# Designing a minibinder for a DUF5405 protein

A phenylalanine marks one end of the binding site on the target, a DUF5405 domain-containing protein. Beyond it runs a helical surface of nonpolar side chains bordered by charged ones.

Target sequence: MKIKINEDYVIRSSQYQYVLSKPKGPDKNGAEQYSDIGYFPTVEKALDAFTEHHIRTSDISSFEELAYEVKMVRELLTEIKSKLEVLK

Starting minibinder, 92 residues: SKEEKEKLSKDIDKLSDNFLEILEEASGNLEDLKKAIKKNISGLEKIAEFTDLSEMFSEIKRKAASADSDKDIKEVFFRFAVFFIIAELRLS

Predicted complex (target, then binder):
Amino acid sequence: MKIKINEDYVIRSSQYQYVLSKPKGPDKNGAEQYSDIGYFPTVEKALDAFTEHHIRTSDISSFEELAYEVKMVRELLTEIKSKLEVLK
Amino acid sequence: SKEEKEKLSKDIDKLSDNFLEILEEASGNLEDLKKAIKKNISGLEKIAEFTDLSEMFSEIKRKAASADSDKDIKEVFFRFAVFFIIAELRLS
Repeated sequence: MKIKINEDYVIRSSQYQYVLSKPKGPDKNGAEQYSDIGYFPTVEKALDAFTEHHIRTSDISSFEELAYEVKMVRELLTEIKSKLEVLK
Repeated sequence: SKEEKEKLSKDIDKLSDNFLEILEEASGNLEDLKKAIKKNISGLEKIAEFTDLSEMFSEIKRKAASADSDKDIKEVFFRFAVFFIIAELRLS
């Protein structure tokens, strides 16, 4: 399972955990590569980690840009629910 | 209770829409953003209690009370956006 949060963050699921990662682009064979930020038992904890990392590493931008970022985060709920329902 | 979950989910949707609208209209007016948060504190606290997120809510509330910059407000609204997602996941 893979939930893209924005251009800089993705939440991936493995058999036993959720992994917050940054995409690094494809390797020599075209396979997507990731730099793992952390490993979490629930998607909720992965979202908490994303929030802390994003806030600490992002430059402040206009309030218009902030509103756009909030919209993108709100759209995650629909995708998360859809992906979790498939795993049932 | 199922009825309480449906009411809270609708309350979350409404609050989330309100916060986004305020953010789009305020255009960096820190005082208006802080007032909007304060106006909605009791509704947010109720949601947090029902979904067992009171610690997370308390942290966001403290950050909101001490917000002194555009960066601080960005953090607060991002944290509320995630709070709303987690709360709805716990209700579903």

All structures and outcomes here are computed predictions, and real binding may differ. Each step makes substitutions in the incumbent, the best binder so far, and they carry forward only if predicted to boost binding.

At the start, binder helix 1 lies along target A67, V70, K71 and R74, while helix 5 stretches from that phenylalanine, target F63, to target E44.

## Along helix 5

What do L20I, D70E, K74L and F78I do together?

Result: They are predicted to diminish binding. The binder shifts, and its residue 20 leaves target A67, V70 and K71 for R74. Binder I78 meets target T51, H54 and M72 but lacks the ring's contacts with L66 and V73. No single substitution can be blamed.

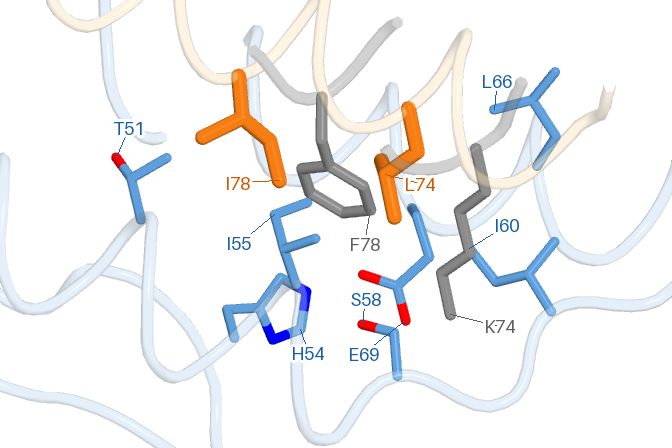
F78I and K74L near target H54, I60 and L66, with old side chains gray, new ones orange and target residues blue. The close-ups each come from a single predicted structure, whose polar contacts are dashed; some don't hold up in repeat predictions, and the text doesn't count them.

How does K74L fare alongside E75K, A81V and E88L?

Result: Predicted binding diminishes sharply. Binder L74 spreads over target I60 through F63, and V81 adds target V73, but binder D70 and I73 lose target F63. These contacts do not explain so large a drop.

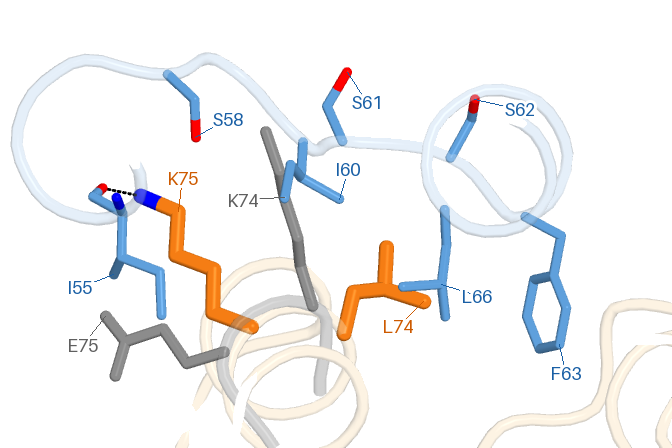
K74L and E75K beside target I55, I60 and F63.

Does the isomer swap L89I matter?

Result: It is predicted to diminish binding. The side chain keeps target I80 but trades L77 for V43 and E44. Branching nearer the backbone may steer it away from target L77.

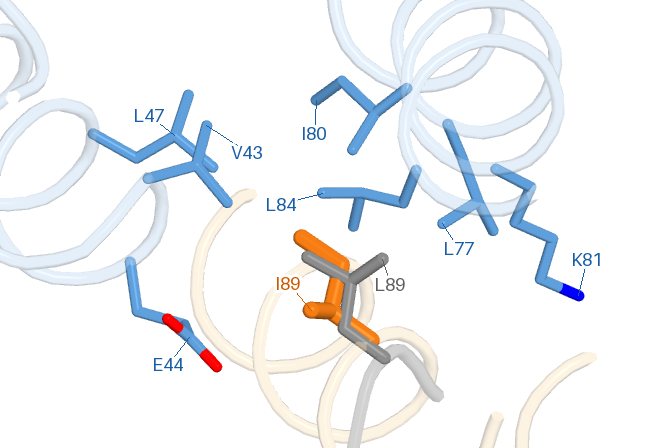
L89I among target V43, E44, L77 and I80.

What follows from K74N, E75K and E88M?

Result: The set is expected to diminish binding greatly. The binder cannot be placed reliably, so its new contacts are unknown. Short, polar asparagine may poorly replace the lysine stem that lies against target I60 and L66.

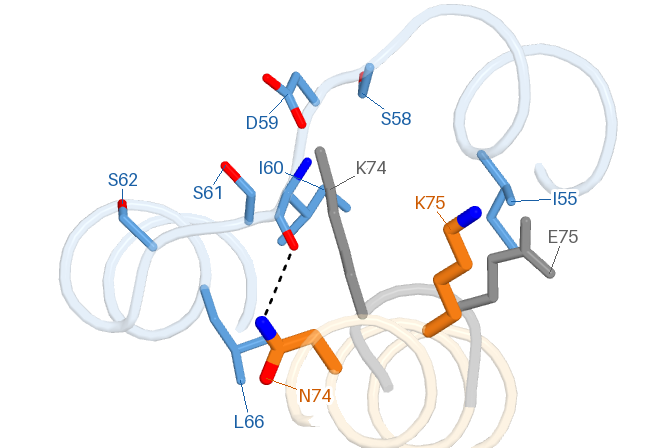
K74N and E75K near target I55, I60 and L66.

What about M56F, F78Y, R79A and V82R?

Result: Modelled binding diminishes steeply, leaving no dependable placement. R79A removes a salt bridge to target E52, and V82R puts a long, charged side chain where valine meets target L47 and T51. Either could contribute.

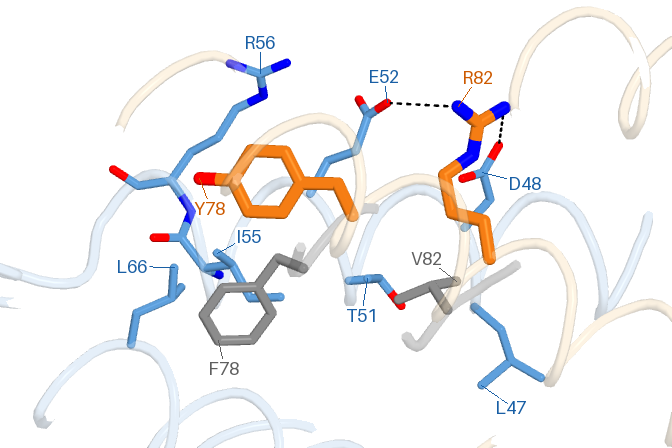
F78Y and V82R with target L47, T51 and L66.

## The supporting helices and the central face

How does the charge reversal K35E in helix 2 play out?

Result: Predicted binding is essentially unchanged, and the incumbent stays. Neither side chain makes lasting contact with the target, which probably explains the indifference.

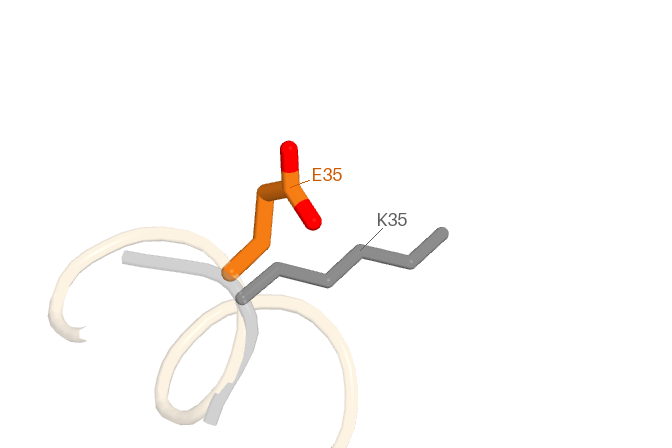
K35E, with no target residue close enough to draw.

What happens with L23P, D70E, I73P and F78Y?

Result: They are predicted to diminish binding severely, and the binder's position becomes uncertain. In the incumbent, L23 covers target L66, A67 and V70, and I73 meets target F63. Proline lacks the backbone hydrogen a helix needs, so both binder helices may be disturbed.

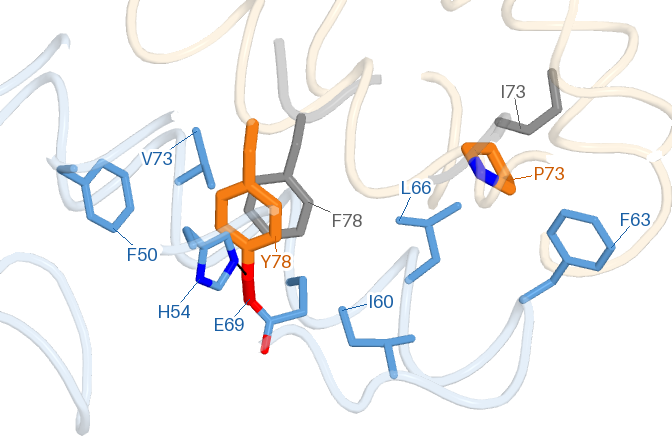
F78Y and I73P near target H54, F63 and L66.

Where do S16Q, D70E, K71L and I86Y lead?

Result: Computed binding is greatly diminished, with no trustworthy arrangement to inspect. The replaced S16 and K71 of the binder hydrogen-bond to target R74 and the I55 backbone, respectively. Losing those bonds, or crowding target E44 with tyrosine, might matter.

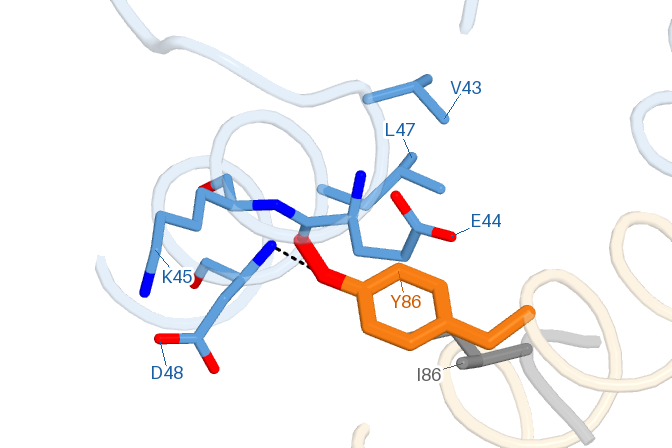
I86Y beside target E44, L47 and D48.

What is the effect of L23M, K74I and R90K?

Result: The trio is predicted to diminish binding. Binder M23 keeps leucine's partners and I74 adds target S62 and F63. However, K90 lacks arginine's salt bridge to target E44, and binder L20 and L33 lose contacts. Keeping a charge need not keep its pairing.

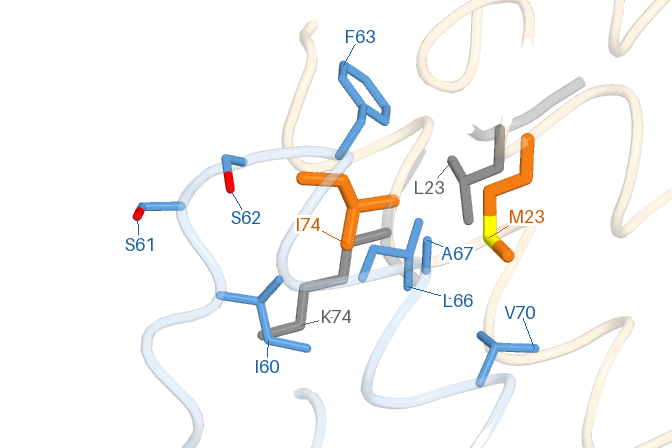
K74I and L23M with target F63, L66 and V70.

What does F78T do alone?

Result: This substitution is expected to diminish binding greatly, and no reliable complex emerges. The ring rests against target H54, L66 and V73, and threonine is probably too small and polar to fill that space.

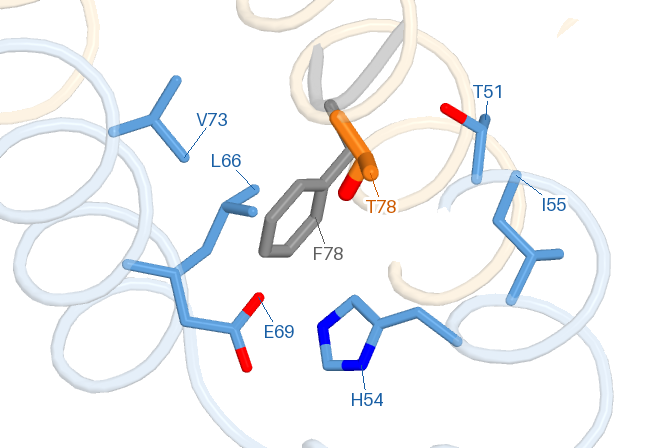
F78T facing target H54, L66 and V73.

And what does I85L do alone?

Result: It is predicted to boost binding, giving a new incumbent. Binder L85 keeps target V73 and L77 and adds L47, L76 and I80. Since the side chains are equal in size, leucine's shape likely suits this nonpolar patch better.

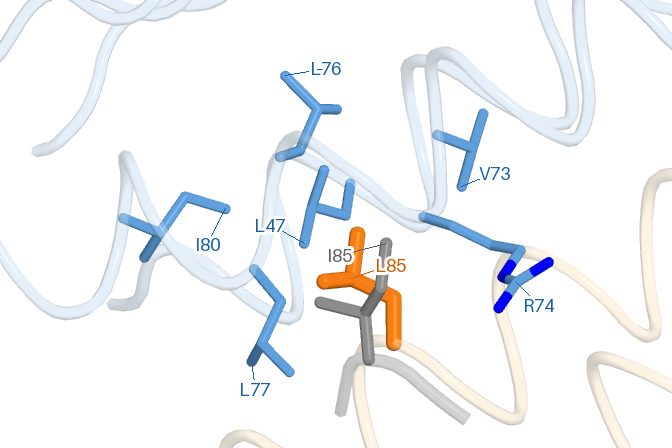
I85L among target L47, V73, L76, L77 and I80.

With binder L85 in place, how do K74E, I86V and L89E fare?

Result: Predicted binding diminishes drastically, and the docking is unresolved. Binder K74 had lain along the target loop, hydrogen-bonding to the I60 backbone. A glutamate side chain cannot donate such a bond and may be repelled by target D59, though its effect is not isolated.

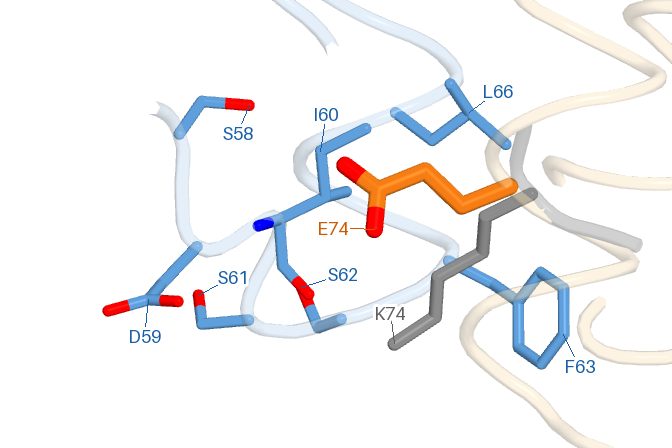
K74E laid onto the earlier design's pose, near target D59, I60 and F63.

## Helix 1 and the charged borders

Does F19L make a difference?

Result: Expected binding stays about level, so the binder keeps F19. Neither residue steadily touches the target, and a new hydrogen bond from binder K74 to the target S61 backbone brings no evident benefit.

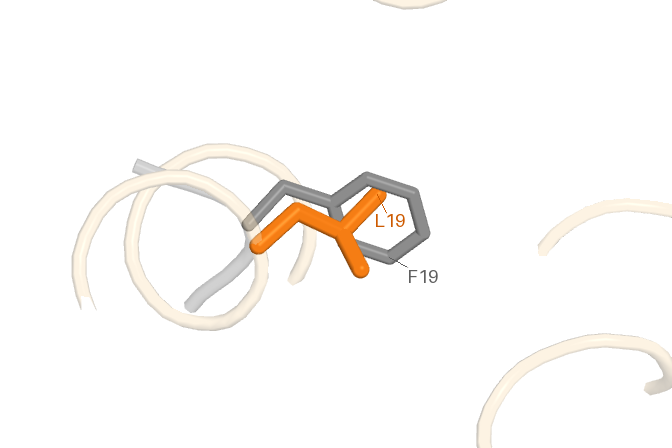
F19L, with no target residue near enough to show.

What comes of S16V, R79E and L89S?

Result: Together they are predicted to boost binding, and all enter the incumbent. The binder repositions. Its V16 rests against target R74 where serine made a hydrogen bond, and E79 pairs with target R56 where arginine paired with E52. Binder S89 gives up leucine's contacts with target L77 and I80 and hydrogen-bonds to K81. Binder E75 also pairs with target R56, so better matching of the basic borders may explain the gain.

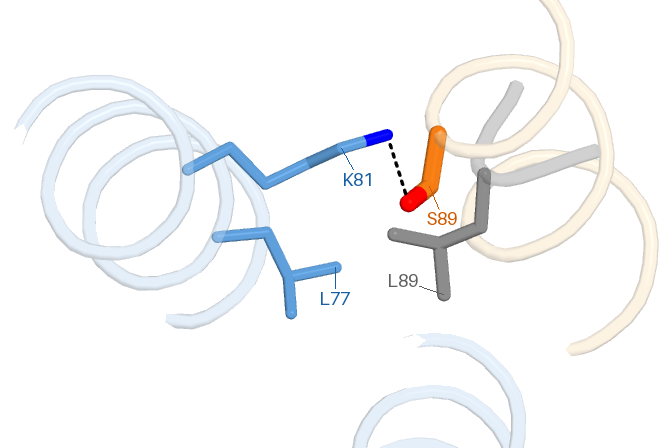
L89S near target L77 and K81, with the old binder laid onto the new pose.

What does F19L do in this incumbent?

Result: Here it is predicted to diminish binding. Binder F19 now grazes target V70, a contact leucine does not hold, and binder L85 loses target I55. The same substitution can evidently act differently in a changed setting.

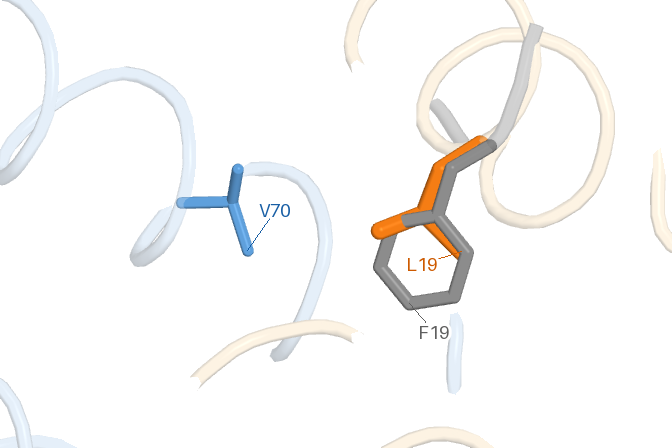
F19L beside target V70.

## The target loop and its neighboring helices

How does the binder respond to K74Q, A81K and E88Q?

Result: Modelled binding diminishes markedly, with no credible placement. E88Q removes the charge paired with target R74, while A81K puts a long, charged residue where alanine meets target L66. Both are plausible causes.

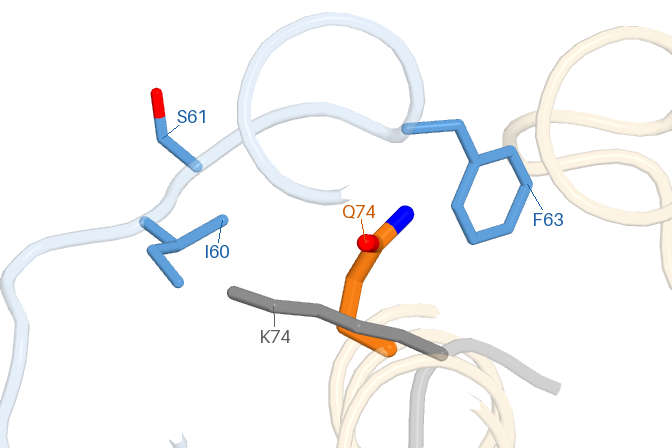
K74Q laid onto the earlier design's pose, near target I60, S61 and F63.

What do D13S, S27D, K74L and F78I bring?

Result: They are predicted to boost binding and are carried forward. Binder L74 exchanges a hydrogen bond to the target I60 backbone for contact with target S61, S62 and F63. Binder I78 keeps target I60 and L66, S13 keeps a backbone hydrogen bond to target R74, and D27 has no stable partner. K74L and F78I also appear in the first step, so the shifted binder or the different accompanying substitutions may account for the reversal.

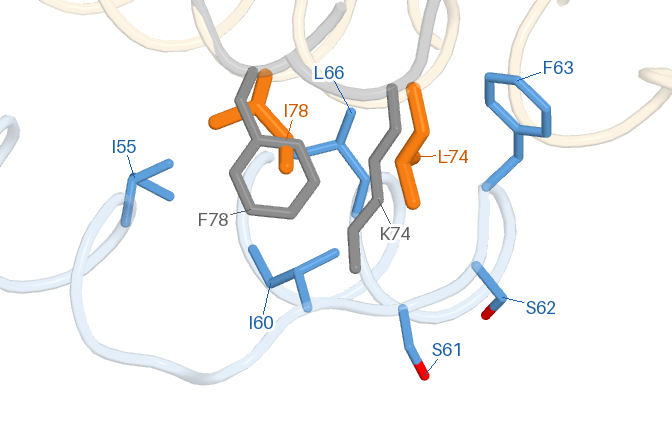
K74L and F78I against target I60, S61, S62, F63 and L66.

What happens with E79G, A81Y, V82A and L85F?

Result: The combination is predicted to diminish binding greatly. Binder Y81 adds target V70 and F85 adds target L77, but G79 loses the salt bridge to target R56, and A82 only brushes target T51 and I55. Glycine may also loosen the helix.

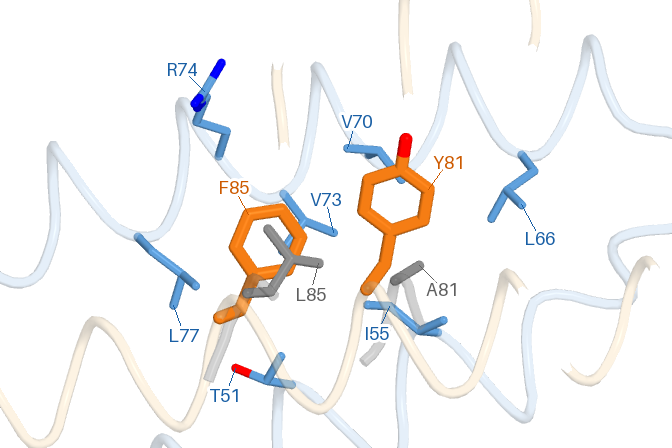
L85F and A81Y among target I55, L66, V70 and L77.

How do L23Y, E24A, L33V and L74Y turn out?

Result: Expected binding diminishes. Binder Y23 keeps target F63 but loses L66 and A67, A24 forfeits the salt bridge to target K71, and V33 no longer reaches target F63. A hydrogen bond from Y74 to the target I60 backbone apparently does not compensate.

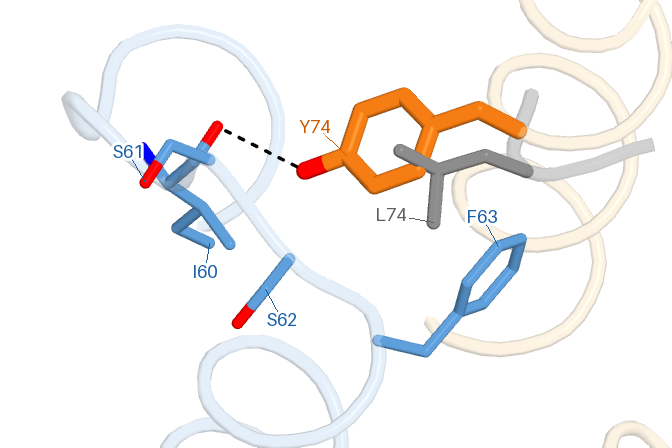
L74Y beside target I60, S61, S62 and F63.

## The whole interface

The best design carries D13S, S16V, S27D, K74L, F78I, R79E, I85L and L89S. Together they are predicted to boost binding greatly over the start, with a confidently modelled interface.

Final sequence: SKEEKEKLSKDISKLVDNFLEILEEADGNLEDLKKAIKKNISGLEKIAEFTDLSEMFSEIKRKAASADSDKDILEVFIEFAVFFLIAESRLS

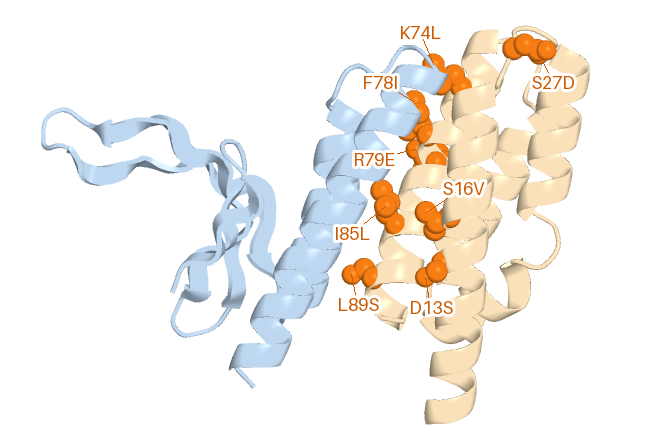
The final complex, with the target pale blue, the binder pale orange and side chains that differ from the start as orange spheres.

The predictions favor a nonpolar center built mostly from medium-sized side chains. Binder L20 and L23 cover the target helix around A67, while binder L23, A26, L33, L74 and F77 surround target F63. On helix 5, I78 and the small A81 meet target L66, V82 meets target I55, and L85 reaches from target T51 to V73.

At the borders, they favor complementary polar groups: binder D17 and E88 for target R74, E24 for target K71, E79 for target R56, R90 for target D48, and S89 and S92 for target K81.

They disfavor threonine at binder position 78 and, in the final arrangement, leucine at 19. Combined substitutions also suggest avoiding proline or glycine within the contacting helices, long charged residues at 81 and 82, and the loss of salt bridges without replacement.